Mutating a nanobody against a Planctomycetota nucleotidyltransferase

Target, a nucleotidyltransferase from unclassified Planctomycetota (possibly a single domain): MGNTRKNRVSKIQKDIKAEPIVRKLQLHRRQIKKLGVKQLGLFGSAARGNMRKNSDVDVVVKFDKTTYRRYLSLKTLLEDILGRDVDLLTMPSVRGRLKEQVMKDYINVSTY

Starting nanobody, numbered sequentially along the chain: QVQLVESGGGLVQPGGSLRLSCVDSRSLSRYYPTNWYRQAPGKERELVAALLDDGATYYADSVKGRFTISRDNAKNTVYLQMRDLKPEDTAVYYCNLLLGSRRRGNPWGQGTQVTVSS

Here is the predicted structure of the unmutated complex.
């Protein structure tokens, strides 16, 4: 009994790719636009296409006019569309060191 | 994890003023909305004020014109200035941030008691 065929295929944690996320969000463009969204983008692991199954989706938004209700409504809508929690930033908050981190992998989903 | 500390509560007469503080040791309040909630005995927790990263604000109708939310980024502190306090403002006040669940954890602290009584 001397063969070793242990070619280890571990339990696979499948990374979630960016393209399906972008496509889902683009399919709901009308609902997103109604919340005053002018630009929507992904950053972080979602944008890199290496997001784990249980990770938050990192999203950055520009509104024509930011209000708390629009912010909360958009967060809720995105979570409903994607079936997972969303970590939502606004474009004005993206500055300094955070801007470098966000823009490194940034993917524009839509301009409205 | 999240380290938000509320302070500044106390006992005050009707018509009085208090300023609550919410200190965020992770300095996330400059990027994410900061909310103030309150919970009176036997009532559900309600949102009373919010401050967004770009300066936009929200106030519940019951506190509009009396409460002002503001931020001092140098101190990583969000303030709730309460004026013209009324007995119905009696509650424990809590702050938290609107984060994704992985970063947020469970952000509710012990809160700070505000008691308005003659």
């Amino acid at each position: 009994m001397g063969n070793t065929r242990k070619n280890r295929v571990s339990k696979i944690q499948k990374d979630i790719k960016a393209e399906p996320i972008v496509r889902k969000l683009q399919l709901h463009r009308r609902q997103i636009k109604k919340l005053g969204v002018k630009q929507l983008g992904l950053f972080g692991s979602a944008a890199r296409g290496n997001m784990r199954k249980n990770s938050d989706v990192d999203v950055v938004v520009k509104f024509d006019k930011t209000t708390y209700r629009r912010y909360l409504s958009l967060k809720t809508l995105l979570e409903d569309i994607l079936g997972r929690d969303v970590d939502l930033l606004t474009m004005p908050s993206v500055r300094g060191r955070l801007k470098e981190q966000v823009m490194k992998d940034y993917i524009n989903v839509s301009t409205y | 994890q999240v380290q938000l500390v509320e302070s500044g509560g106390g006992l005050v007469q009707p018509g009085g003023s208090l300023r609550l503080s919410c200190v965020d040791s992770r300095s996330l309040s400059r990027y994410y909305p900061t909310n103030w909630y309150r919970q009176a005995p036997g009532k559900e927790r309600e949102l009373v004020a919010a401050l967004l990263d770009d300066g936009a604000t929200y106030y519940a109708d019951s506190v509009k014109g009396r409460f002002t939310i503001s931020r001092d980024n140098a101190k990583n502190t969000v303030y709730l200035q309460m004026r013209d306090l009324k007995p119905e403002d009696t509650a424990v006040y809590y702050c938290n941030l609107l984060l994704g669940s992985r970063r947020r954890g469970n952000p509710w602290g012990q809160g700070t008691q505000v008691t308005v009584s003659s």

Every structure here, and every rise, fall or lack of change in binding, comes from computation rather than measurement.

Round 1. The first mutation was S101R in the nanobody's CDR3, where the serine had rested against target D85 and hydrogen-bonded to it. Computed binding went up sharply. The arginine formed salt bridges with target E79 and D80, while its backbone hydrogen-bonded to D85. A long, positive side chain probably engaged this acidic patch better than serine could. The mutant became the working design.

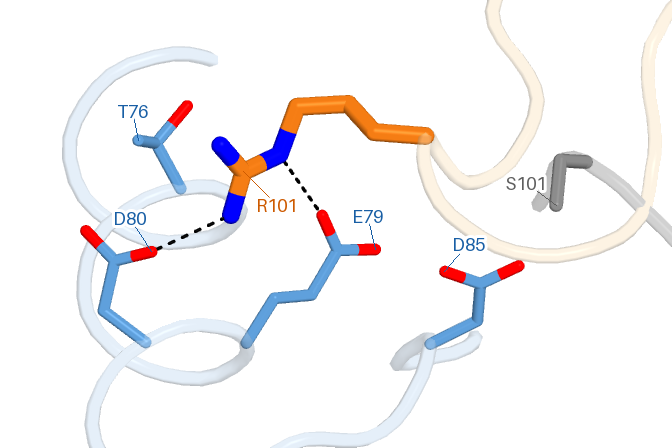
S101R near target T76, E79, D80 and D85, with the old binder laid onto the new pose, the old side chain gray, the new one orange and target residues blue. Throughout, dashed lines are the polar contacts of just the one model drawn; a bond that most other predictions lack is treated as absent in the text.

Round 2. R104S replaced a CDR3 arginine that had no lasting contact with the target. The predicted effect was negative, so R104 stayed. The serine found no partner either, and nearby binder R102 lost its packing against target D85. The arginine may have helped through loop shape or longer-range attraction to the acidic surface, though the contacts did not settle this.

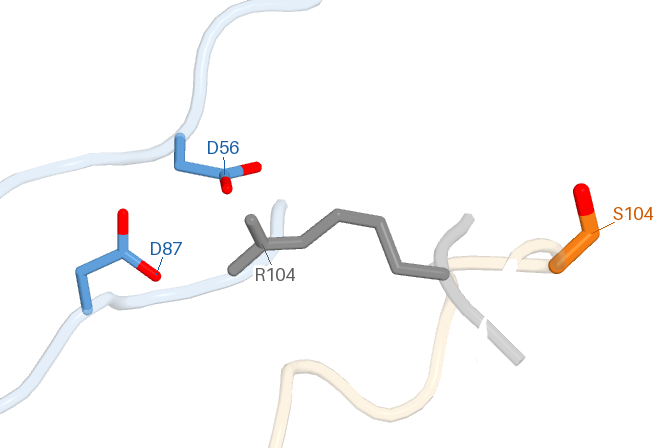
R104S with target D56 and D87.

Round 3. In CDR2, Y58L changed a tyrosine that lay against target Y68. Predicted affinity was much lower, and the mutation was dropped. The complex could no longer be modelled reliably. Leucine is hydrophobic but lacks a broad, flat ring, which was probably what suited the target's tyrosine.

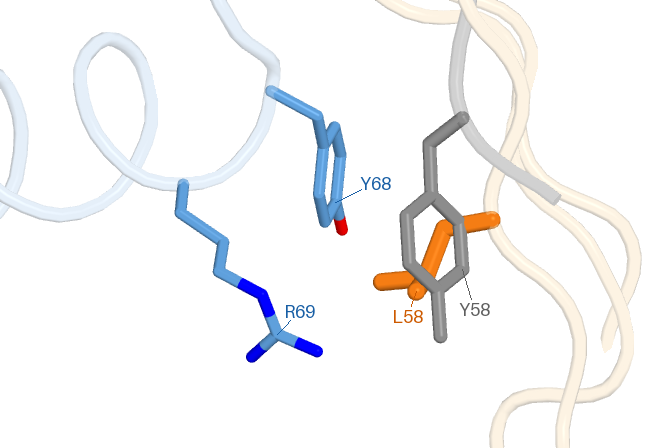
Y58L with target Y68 and R69.

Round 4. A56S added a hydroxyl to a CDR2 alanine that touched target T66. Computed binding went up, and the mutation joined the working design. The serine kept the same contact. Elsewhere, binder R102 gained a hydrogen bond to the backbone of target G83, while binder D54 lost its hydrogen bond to T90 and R101 its salt bridge to E79. A small polar residue seems reasonable beside a threonine, but these mixed changes did not clearly explain the gain.

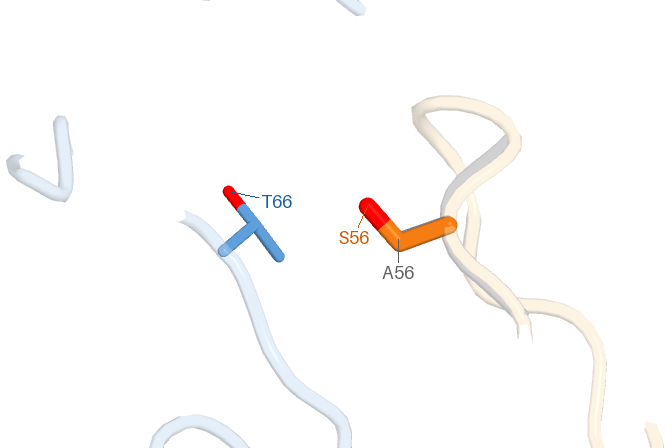
A56S beside target T66.

Round 5. Next came D54T in CDR2, where the aspartate hydrogen-bonded to target T66 and sat against T66, T90 and P92. Predicted affinity was lower, and the aspartate was retained. Threonine still touched T66 and P92, but lost the hydrogen bond and the T90 contact. Binder D53 also gave up hydrogen bonds to target S93 and the T90 backbone. The carboxylate probably helped seat this turn among the target's hydroxyl groups.

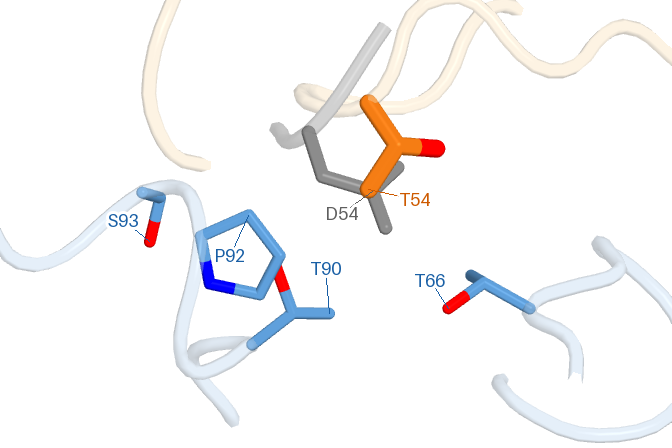
D54T among target T66, T90, P92 and S93.

Round 6. P33G removed a CDR1 proline ring that leaned on target Y71. The predicted effect was strongly negative, leaving the working design unchanged. No dependable binding geometry emerged. Glycine has no side chain to cover an aromatic ring and makes a loop more flexible, and either could have mattered.

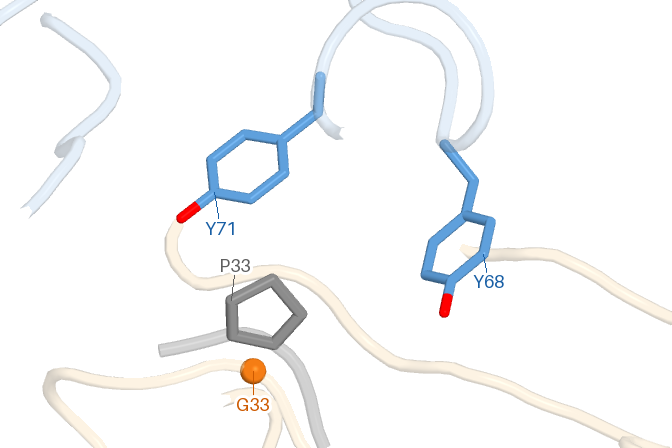
P33G with target Y68 and Y71.

Round 7. D53A+R101L+R102T altered CDR2 and CDR3 together. Binder D53 had hydrogen-bonded to target T90 and S93, R101 had paired with D80, and R102 had both packing and hydrogen bonds with G83 and D85. Computed binding went down steeply, and the set was discarded. A53 only grazed S93, L101 had no persistent partner, and T102 just brushed E79. Losing polar contacts in both loops was the likely cause, though no single mutation could be blamed.

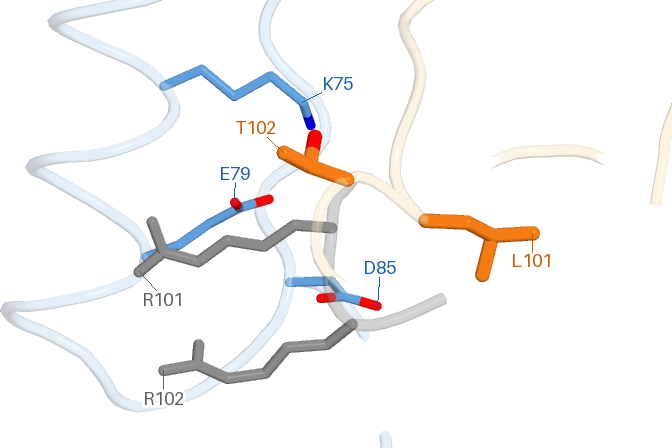
R102T and R101L with target K75, E79 and D85, the old binder laid onto the new pose.

Round 8. In P33V+S56A+G100S, the outgoing proline touched target Y71, the serine touched T66, and the CDR3 glycine lay lightly against K75, E79 and D85. Predicted affinity was far lower, so none of these was carried forward. V33 reached both target Y68 and Y71, A56 stayed on T66, and S100 hydrogen-bonded to target D56, but binder Y31 and Y32 lost contacts with L89 and D87, respectively. Undoing round 4 may have contributed, as may adding a side chain at 100, but the effects could not be separated.

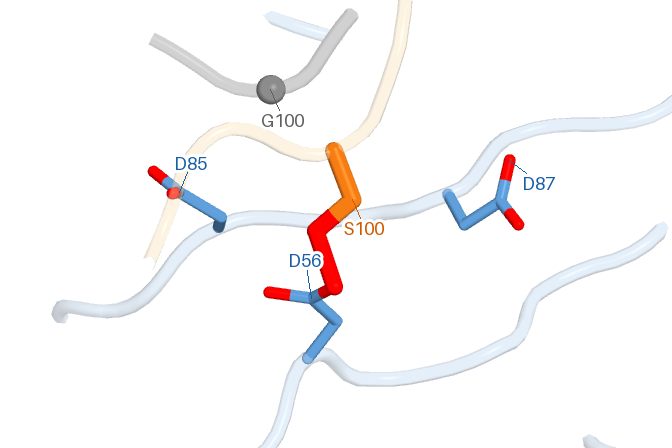
G100S with target D56, D85 and D87, the old binder laid onto the new pose.

Round 9. P33D+S56T+L99A changed the proline on target Y71, the serine on T66 and a CDR3 leucine that skimmed K75. The predicted effect was large and negative, and the combination was set aside. The model gave no trustworthy placement for the nanobody. Burying a charge against the target's tyrosines was a plausible problem, although it was not tested alone.

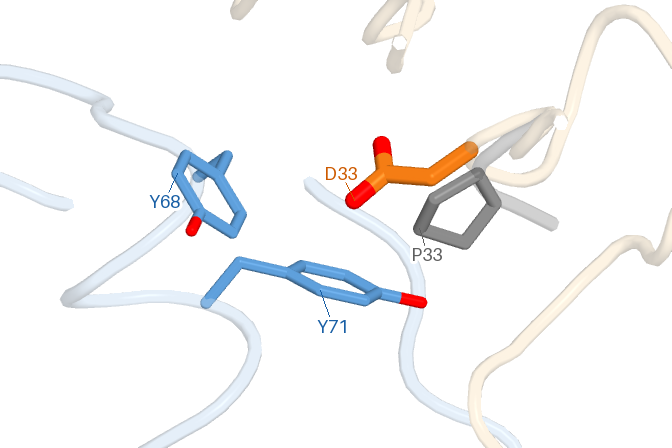
P33D with target Y68 and Y71.

Round 10. The mutations were L52F+L99I+R103I. L52 in CDR2 nestled against target Y68 and Y71, and L99 skimmed K75. R103 in CDR3 made a salt bridge with target D56 and hydrogen bonds with D85 and the backbone of N54. Computed binding went down a long way, and all were rejected. With the binding geometry uncertain, crowding by phenylalanine and loss of the salt bridge were only possible explanations.

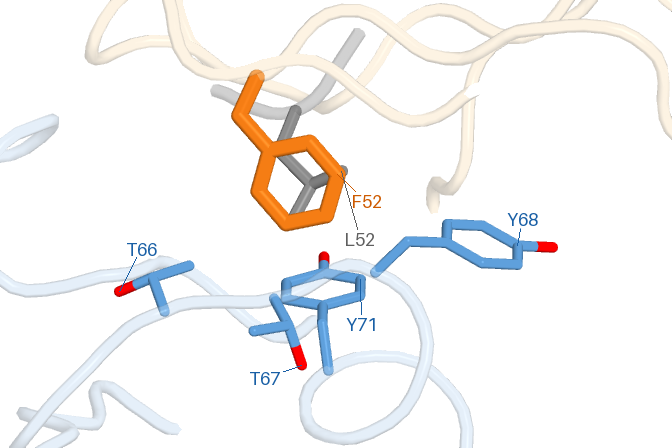
L52F with target T66, T67, Y68 and Y71.

Round 11. T34V swapped a hydroxyl for a methyl group at a CDR1 position with no regular target contact. Predicted affinity was essentially unchanged, and the working design kept its threonine. Valine did not engage the target either, so a residue of similar shape probably served equally well.

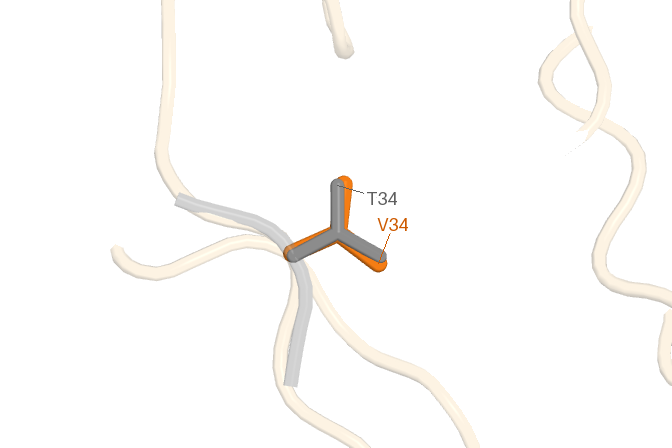
T34V, with no target residue close enough to be drawn.

Round 12. R103I was tried alone, replacing the arginine that linked CDR3 to target N54, D56 and D85. The predicted effect was strongly negative, and R103 remained. Isoleucine held no stable contact, and binder R102 lost its hydrogen bond to target G83. Binder R104 picked up a salt bridge with D85, evidently without making up the loss. This acidic region appeared to need the reach and charge of R103, and the mutation could by itself have accounted for the drop in round 10.

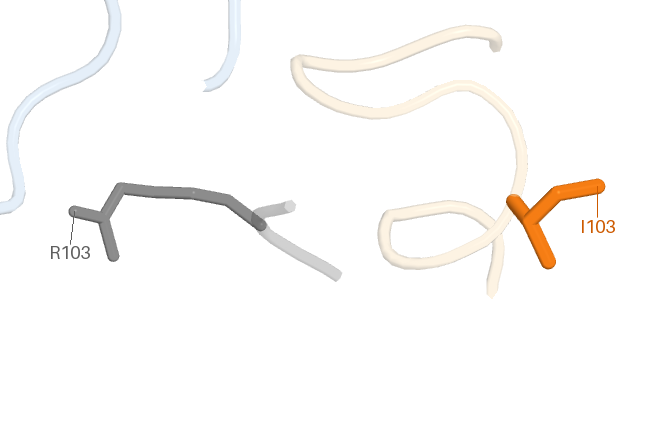
R103I with the old binder laid onto the new pose and no target residue close enough to be drawn.

Round 13. Y31F+R101T+R102I changed a CDR1 tyrosine resting on target L89 and L98, along with the arginines that contacted D80 (R101) and G83 and D85 (R102). Computed binding held about level, and the set was not adopted. F31 kept both leucine contacts. T101 hydrogen-bonded to target E79 and, through its backbone, to E79 and D85. I102 lay along E79, G83 and R84 while keeping the backbone bond to D85, and binder L99 gained a backbone bond to K75. Hydrogen bonds and packing apparently could stand in for these two positive charges, at least in this combination.

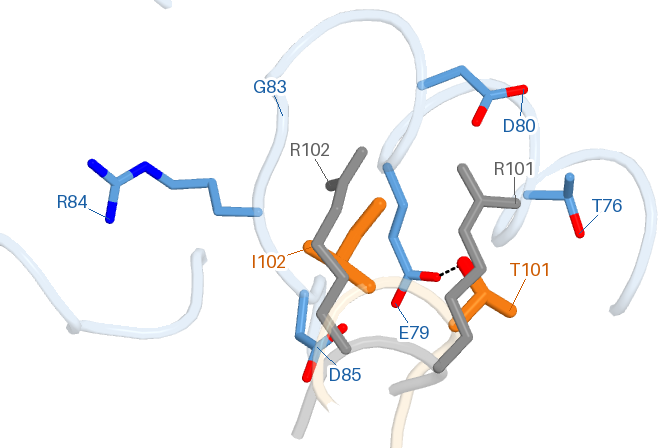
R102I and R101T with target T76, E79, D80, G83, R84 and D85.

Round 14. G100Q put a long side chain on the glycine that sat loosely by target K75, E79 and D85. Predicted affinity was much lower, so glycine stayed. Glutamine made only glancing contact with K75 and D85, and binder R102 came away from target G83. Glycine probably allowed a CDR3 shape that side chains disturbed, which would also fit round 8.

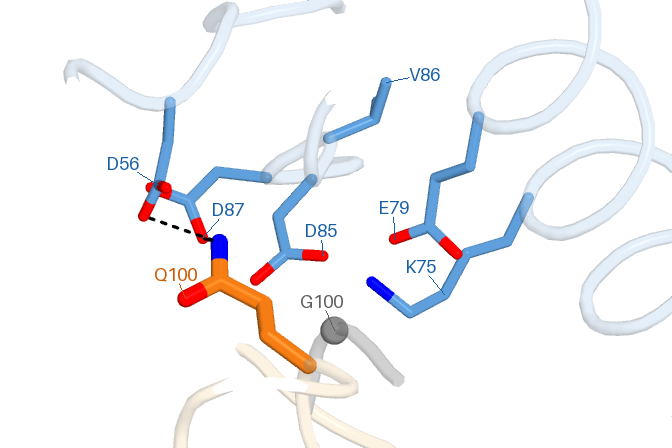
G100Q with target D56, K75, E79, D85, V86 and D87.

Round 15. Y31N+P33V+T34V fell entirely within CDR1. The tyrosine had covered target L89 and L98, the proline had touched Y71, and the threonine had no steady partner. Computed binding went up, and all three entered the working design. N31 and V34 stayed clear of the target, while V33 contacted both Y68 and Y71. Binder R30 moved onto L89 and formed a salt bridge with D87, which binder Y32 released. The rearranged loop and broader tyrosine contact may both have helped. No mutation could take sole credit, since T34V had been neutral alone and P33V had also appeared in the unfavorable round 8.

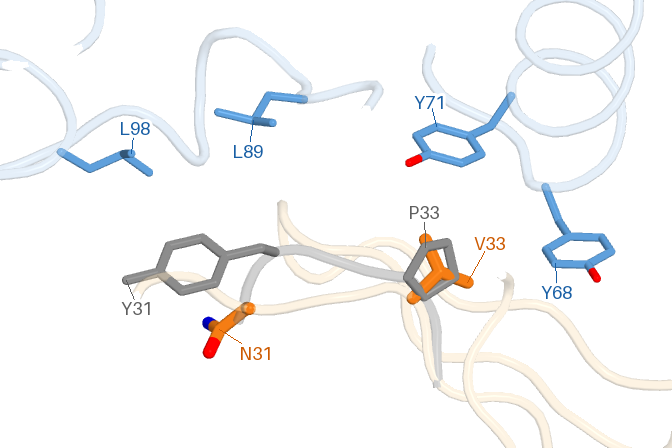
P33V and Y31N with target Y68, Y71, L89 and L98.

Round 16. V33I+N35G+L98F involved residues facing a target helix. V33 touched Y68 and Y71, N35 lay against Y68 and hydrogen-bonded to it, and the binder's L98 in CDR3 contacted Y71, L72 and K75. The predicted effect was heavily negative, and the set was abandoned. No convincing complex was obtained. Enlarging two side chains while deleting a hydrogen bond may have spoiled a close fit, but the individual effects were unknown.

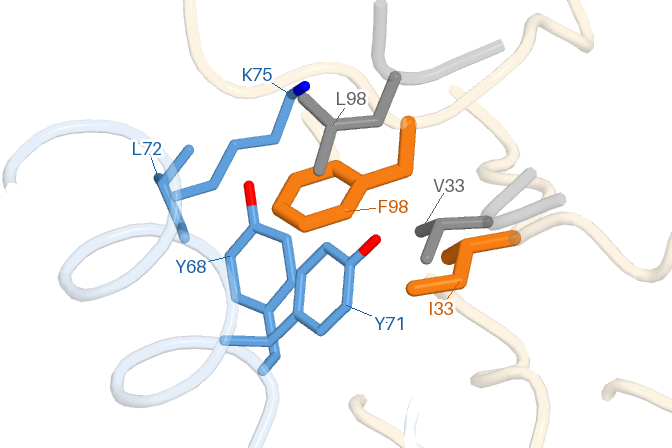
L98F and V33I with target Y68, Y71, L72 and K75.

Round 17. Y58I returned to the CDR2 tyrosine lying against target Y68. Computed binding went down sharply, and the tyrosine was kept. Isoleucine still touched Y68, but binder D54 lost contact with T90 and S56 with T66. Together with round 3, this suggested that a branched aliphatic side chain could not support CDR2 as tyrosine did.

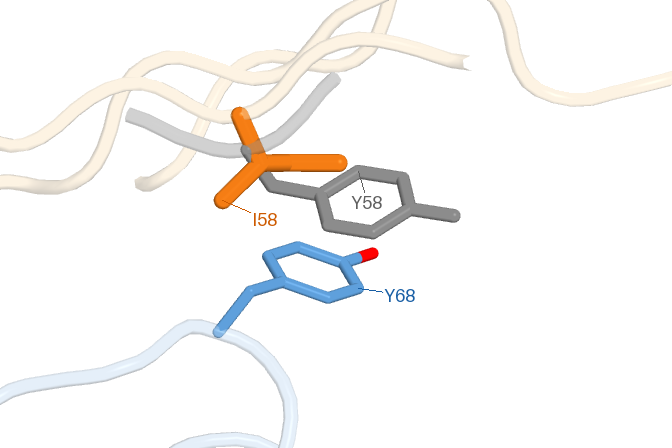
Y58I beside target Y68.

The best design overall came from round 15 and carried Y31N+P33V+T34V+A56S+S101R. Its predicted affinity was much higher than that of the starting nanobody, and its interface was modelled with confidence.

Final sequence: QVQLVESGGGLVQPGGSLRLSCVDSRSLSRNYVVNWYRQAPGKERELVAALLDDGSTYYADSVKGRFTISRDNAKNTVYLQMRDLKPEDTAVYYCNLLLGRRRRGNPWGQGTQVTVSS

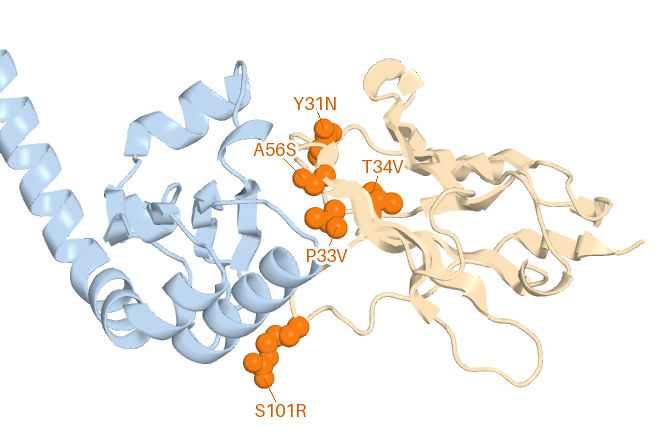
The final complex, with the target pale blue, the binder pale orange and side chains that differ from the start as orange spheres.

Against this target, the predictions favored a snug, mostly hydrophobic surface around Y68 and Y71. The nanobody supplied it with V33, L47, A50, L52, Y58 and L98, plus a hydrogen bond from N35. Tyrosine was preferred to leucine or isoleucine at 58, and proline or valine suited 33 whereas glycine did not. Combinations that added charge or aromatic bulk to this surface fared poorly.

Beside it, target T66, T90, P92 and S93 were matched by the short polar side chains of binder D53, D54 and S56, with aspartate favored over threonine at 54 and serine over alanine at 56. Binder R30 paired with target D87 and covered L89 and L98.

At the acidic patch of target D56, E79, D80 and D85, the predictions favored glycine at binder position 100 and arginines at 101, 103 and 104. Threonine at 101 with isoleucine at 102 was tolerated in one combination that preserved backbone hydrogen bonding to D85. The clearest changes to avoid in CDR3 were a long side chain at 100 and a hydrophobic replacement for R103.